The target was a STAS domain-containing protein from Amycolatopsis magusensis: MDFSVHRPGPPLSVRTTLLGDEIGLLAPTGDIDMATAPLLAAAFADLRKEHAPRAVVVELAGVNFLGSAGLSCLANVRADTELALSRLTHAVRRALEVGGLREYFPCYDTTEEARDGLRQRLSASVDRSA

The starting binder was a nanobody, numbered sequentially along its chain: QVQLVESGGGSVQPGGSLRLSCVVSGYSLRNLIMGWFRQVPGKGLEWVSGINGGTGTTYYADSVKGRFTISQDNAKNTVYLQMNSLKPEDTAMYYCAAIKRNLETNLYTMYWGKGTQVTVSS

Predicted structure:
Amino acid sequence: MDFSVHRPGPPLSVRTTLLGDEIGLLAPTGDIDMATAPLLAAAFADLRKEHAPRAVVVELAGVNFLGSAGLSCLANVRADTELALSRLTHAVRRALEVGGLREYFPCYDTTEEARDGLRQRLSASVDRSA
Amino acid sequence: QVQLVESGGGSVQPGGSLRLSCVVSGYSLRNLIMGWFRQVPGKGLEWVSGINGGTGTTYYADSVKGRFTISQDNAKNTVYLQMNSLKPEDTAMYYCAAIKRNLETNLYTMYWGKGTQVTVSS
């Protein structure tokens, strides 16, 4: 049966946690498309409401498909809260390039590097976080 | 775990109406974010409408605003999609979905129904 393009996508799960230094983490696993992007958005909304982090890392090691709905979700997060991406798969890196967004999102090889990069940016922009 | 059962699909002529139901079992609707999705043959899955079970806040895709209404009945643990002024392009398999958050682990997961077919044709 080869109709995967016409079935609901693979399940997505999202885990949230805090990395310290007022930085939150969203760790999706699965495909991020029109059907599943609402899950990522809901997780971010709760993280924002409950902890009001100054910045967030989205760790993408578990993501092998990032569609236009997923890109829009990430852009919306970035518009609200300082954002970095970490541990991009080849497929996600390519999706960012095709979408013209490769340089729009700060990308790091590891989550620790993303956190460190965000920490430096937050220090440089004292009193501009909102 | 959370189970979702859709009903109410069928065939109607353009301009007609249908009401879809999604019965939730295994969890309280008040603690879920519920949504309707549809899949048109030859296209990917499309989000149609959503409702926050806790607040009652509703959301709609632009393509259905003014024609579709999502609602909930907490006593029956059921979400409805009232579909009016149906068009041939509304023909699709309609799926109910739920977002659940595990409050101890902060793991968010989605649950899906099996779908109900809606066909709009002359």

The site spanned a target strand, S13 to T16, and a helical stretch from T36 to E50. In the binder's CDR3 loop, N106 and Y108 made backbone-to-backbone hydrogen bonds with target T16 and V14, while I99, R101 and M110 met the helix. Framework residues F37, L45 and W112 gathered around target A35. All structures and changes in binding described here were computed, and none was measured.

The first variant combined I99→V, R101→G and Y108→F in CDR3 and scored far below its parent, the starting design. I99 had rested against target P38, L39 and A42, and R101 had formed salt bridges with target D46 and E50. Y108 had contacted target V14, T16, L39, A43 and D46, also hydrogen-bonding to D46. The variant could not be placed reliably, perhaps because it shed a methylene, a positive charge and a hydroxyl at once.

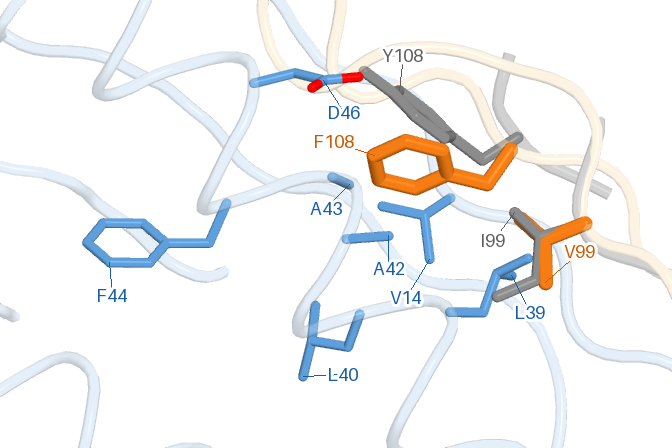
Y108→F and I99→V are overlaid on the parent's pose, with old side chains gray, new ones orange and target residues, including L39 and D46, blue. In every panel, a dashed line is a polar contact in that particular model; some don't hold up in repeat predictions, and the text doesn't count them.

I33→V in CDR1, with L107→I and T109→H in CDR3, scored above the parent. H109 settled against target S13, which threonine had only grazed. I107 kept leucine's contact with target R15 but gave up S13. V33 lost a faint touch on target A42, and I99 lost target P38. The larger histidine may have covered the strand better, though these small shifts did not clearly explain the gain. This variant became the parent.

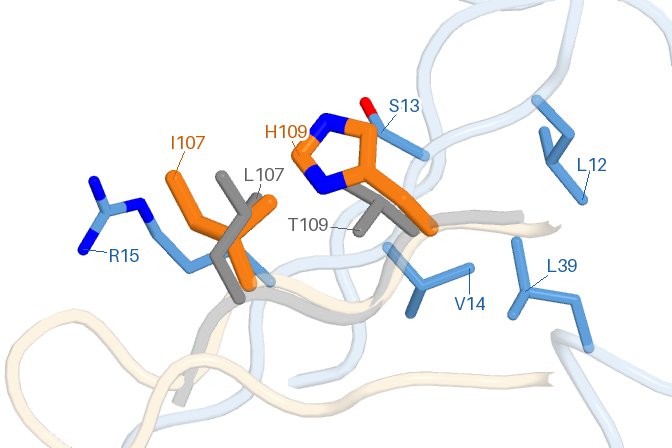
L107→I and T109→H are shown beside target S13 and R15.

With I99→W, T105→V and Y108→G, the design scored far below the new parent. No dependable pose emerged. T105, also in CDR3, had merely brushed target R15, so likelier causes were removing the ring that spanned strand and helix, or forcing tryptophan against target L39 and A42.

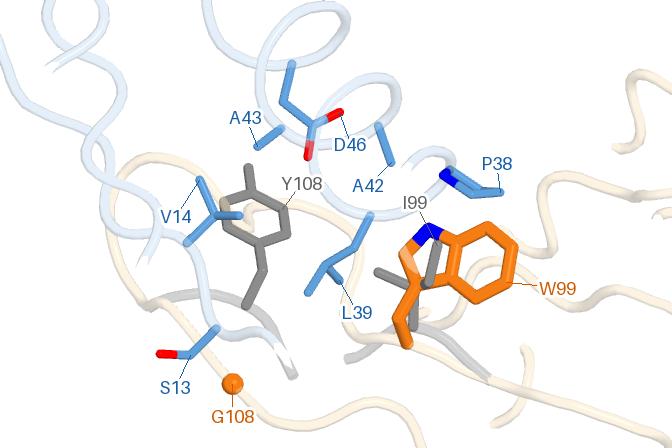
Y108→G and I99→W are overlaid on the parent's pose near target V14, L39 and A42.

I99→R, R101→L and Y108→D also scored far below the parent. The new contacts were uncertain, but the old ones suggested a mismatch: arginine would face hydrophobic target L39 and A42, aspartate would approach acidic target D46, and leucine could form no salt bridges.

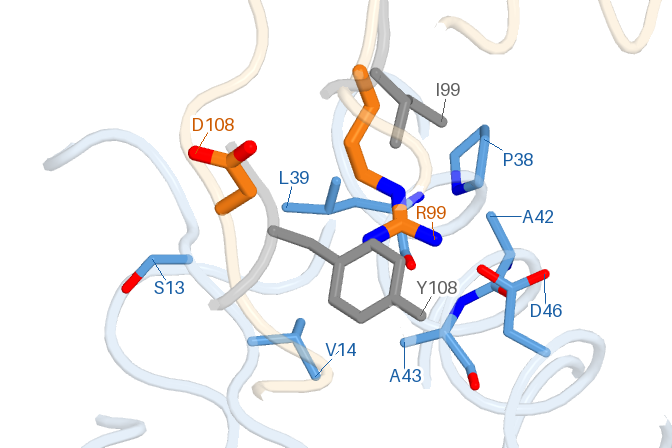
Y108→D and I99→R are laid onto the parent's pose beside target L39, A42 and D46.

The variant carrying I99→L, N106→T and Y108→Q scored far below the parent and had no reliable placement. Glutamine could still offer hydrogen bonds, but lacked tyrosine's broad face for target V14, L39 and A43. N106 had bonded to target T16 through its backbone, so any harm from threonine may have come through loop shape.

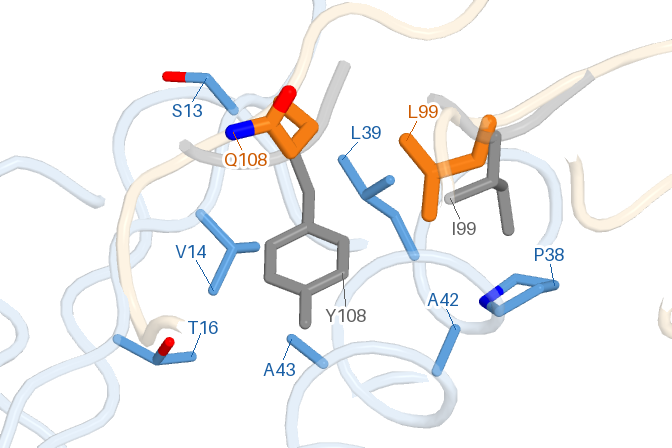
Y108→Q and I99→L appear on the parent's pose with target V14, L39 and A43.

Together, T105→D, Y108→F and H109→Y scored far below the parent. The model gave no trustworthy pose. Phenylalanine kept the ring but lacked the hydroxyl to bond with target D46. That loss may have mattered, as might an added charge near target R15 or a larger ring where H109 had met target S13.

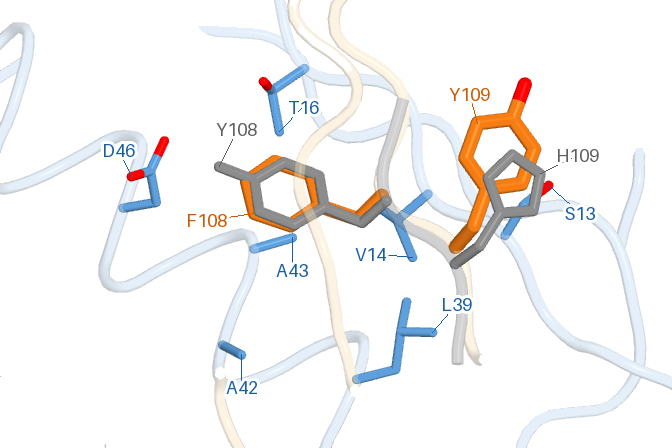
Y108→F and H109→Y are shown with target S13, V14 and D46.

Next came I99→L, T105→Y and H109→M, which scored far below the parent. The pose became uncertain even with Y108 intact. Leucine branches differently from isoleucine and may have fitted target L39 and A42 poorly, but the changes beside target S13 and R15 could equally have been responsible.

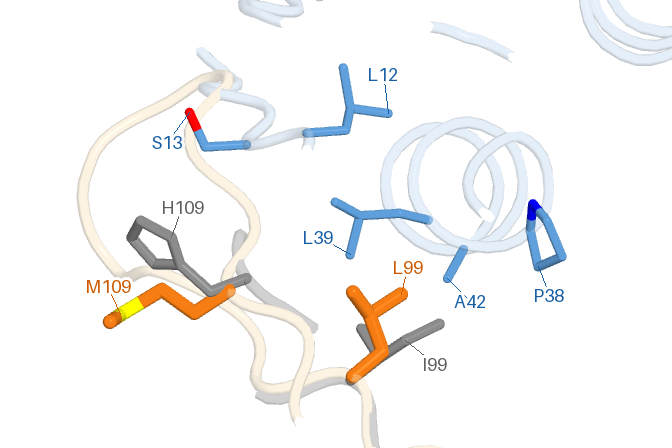
I99→L and H109→M are superimposed on the parent's pose near target S13, L39 and A42.

A variant with R101→E, T105→F and I107→W scored far below the parent as well. It could not be positioned with confidence. Glutamate would face target D46 and E50, plausibly turning attraction into repulsion, while two bulky aromatics may have crowded the loop near target R15.

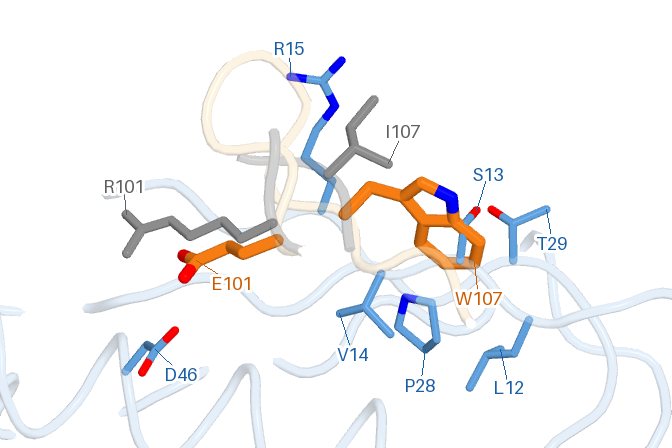
I107→W and R101→E are overlaid on the parent's pose with target R15 and D46.

T55→N in CDR2, joined by R101→K and T105→P, scored far below the parent. Its placement was unresolved. T55 had only skimmed target K49. Lysine preserved the charge facing target D46 and E50 but not arginine's forked head, and proline may have distorted the backbone leading into the strand pairing.

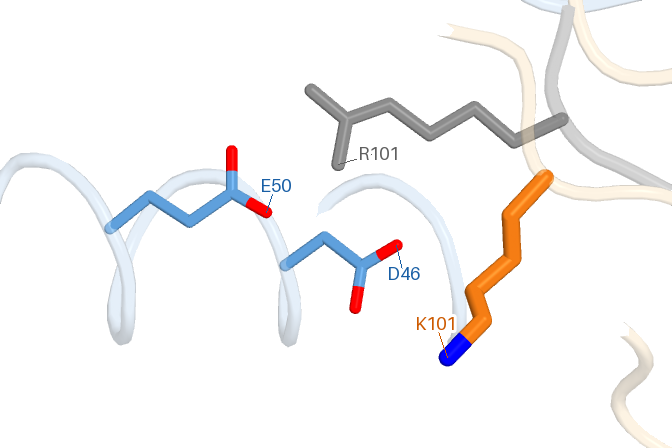
R101→K is laid onto the parent's pose beside target D46 and E50.

When R101→K came with N106→W and Y108→R, the design again scored far below the parent. No clear pose was found. Both residues that paired with the target strand had changed, and arginine probably suited the hydrophobic surface of target V14, L39 and A43 poorly. Lysine's own effect remained unknown.

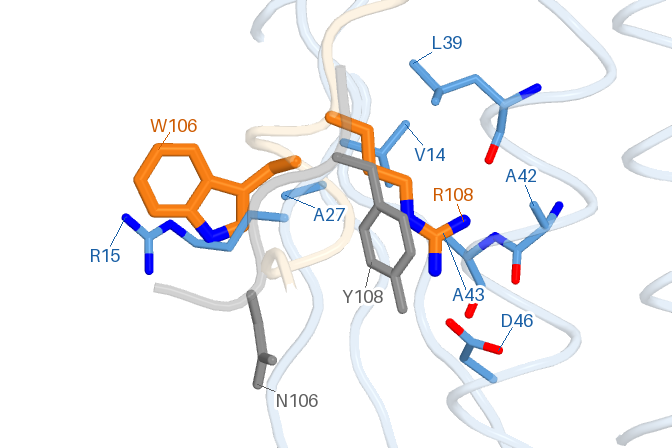
Y108→R and N106→W appear on the parent's pose near target V14, R15 and L39.

T105→S, Y108→K and M110→I scored far below the parent, leaving the binder without a convincing position. Lysine might have complemented target D46, but was unlikely to replace the ring's packing. Isoleucine also put a shorter, branched side chain where flexible methionine had reached target L39.

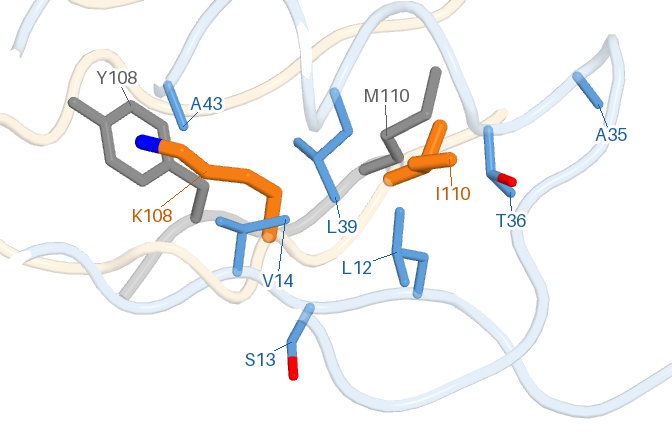
Y108→K and M110→I are superimposed on the parent's pose with target V14, T36 and L39.

The combination of R101→T, Y108→S and M110→V likewise scored far below the parent. Its contacts could not be assigned. All three side chains shrank, presumably removing the salt bridges to target D46 and E50 and much of the cover over target L39.

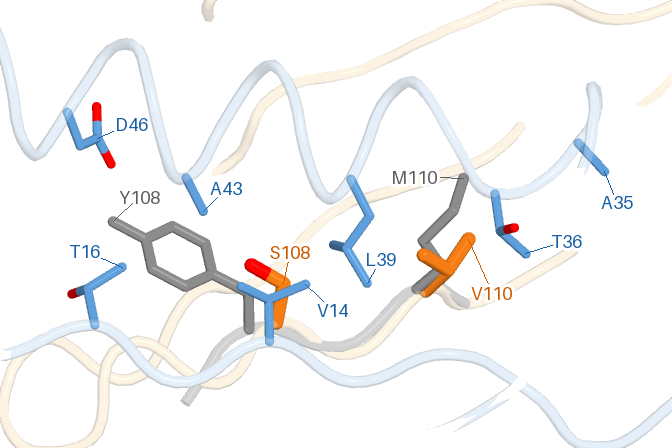
Y108→S and M110→V are overlaid on the parent's pose near target L39, A43 and D46.

With T55→I, T105→A and N106→H, the nanobody scored far below the parent and lacked a reliable pose. The old contacts explained little: the threonines had hardly touched target K49 and R15, and histidine could in principle have kept the backbone bond to target T16. Positions 105 and 106 may have helped shape the loop.

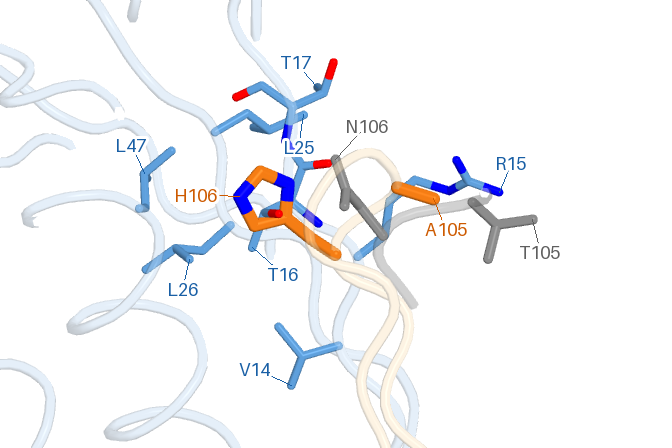
N106→H and T105→A are laid onto the parent's pose beside target R15 and T16.

I99→V, I107→N and Y108→K scored far below the parent. The binder was modelled on a different patch, with V99 against target E103 and Y104 and N107 making no lasting contact. K108 formed a salt bridge with target E103 but lay near the like charge of target R102. These new contacts apparently did not make up for leaving the original site.

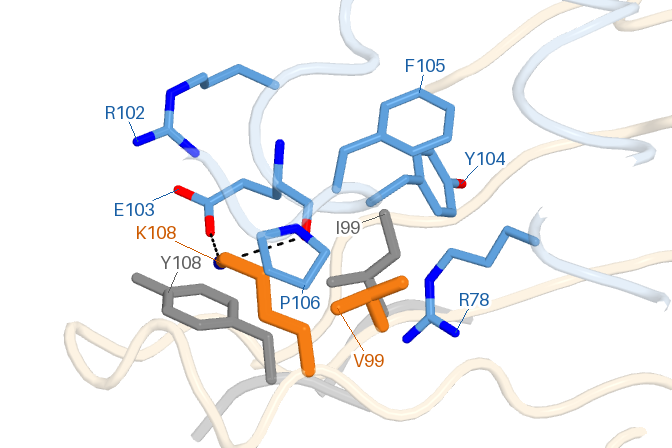
Y108→K and I99→V are shown near target R102, E103 and Y104, with the parent laid onto the new pose.

N52→R in CDR2, with K100→I and M110→Q in CDR3, scored above the parent. N52 had made no stable contact, whereas R52 formed a salt bridge with target D46. Q110 retained the packing against target L39 and added a hydrogen bond to the backbone of target A35. Position 100 had no steady contact before or after. Either new polar bond could have helped, and all three substitutions were carried forward.

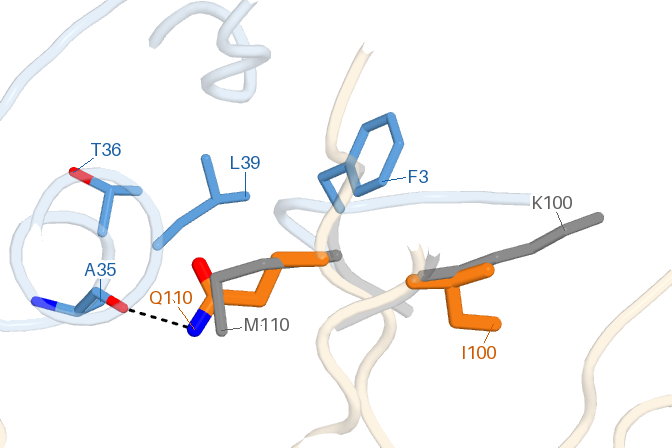
M110→Q and K100→I are shown with target A35, T36 and L39.

A variant bearing L32→A in CDR1 and G54→D and T57→D in CDR2 scored above that parent and was kept. Where glycine had made no regular contact, D54 formed a salt bridge with target K49, although it also sat near negatively charged target D46. The attraction may have outweighed the repulsion. Positions 32 and 57 had no steady target contact in either design, but indirect effects remained possible.

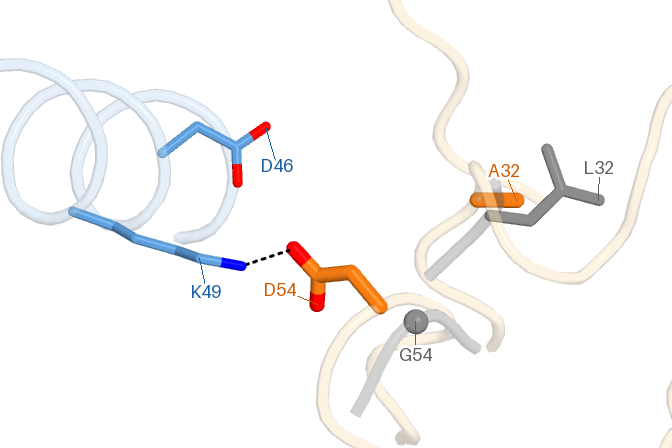
G54→D and L32→A are shown with target D46 and K49.

This was the best design overall, and it scored far above the start, with a confidently predicted interface: QVQLVESGGGSVQPGGSLRLSCVVSGYSLRNAVMGWFRQVPGKGLEWVSGIRGDTGDTYYADSVKGRFTISQDNAKNTVYLQMNSLKPEDTAMYYCAAIIRNLETNIYHQYWGKGTQVTVSS

It carried L32→A, I33→V, N52→R, G54→D, T57→D, K100→I, L107→I, T109→H and M110→Q. In its model, R52 paired with target D46 and R101 with target E50. V33 touched target A42, I99 again reached target P38, and framework Y95 lay against target V5, while H109 was no longer among the contacts.

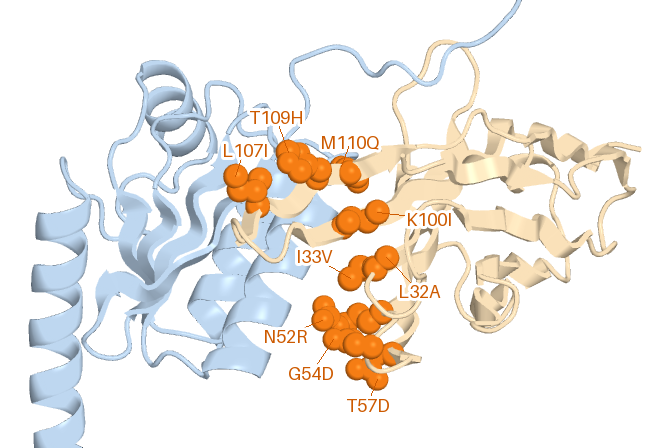
The final complex shows the target in pale blue and the binder in pale orange, with side chains that differ from the start as orange spheres.

The predictions favored a binder whose CDR3 backbone paired with target V14 and T16, with tyrosine at 108 spanning strand and helix and bonding to target D46. They favored isoleucine at 99 against target P38, L39 and A42, an aliphatic residue at 107 beside target R15, and hydrophobic framework residues around target A35. Around that core, the higher-scoring designs offered glutamine at 110 for the target backbone and complementary charges for the helix: arginine at 52 and 101, and aspartate at 54. Every variant that altered I99, R101, T105, N106 or Y108 scored far below its parent, even when the substitution was conservative. Because substitutions always came in groups, none of those residues was shown to be essential alone, but the predictions favored leaving them in place and adding polar partners at the edges.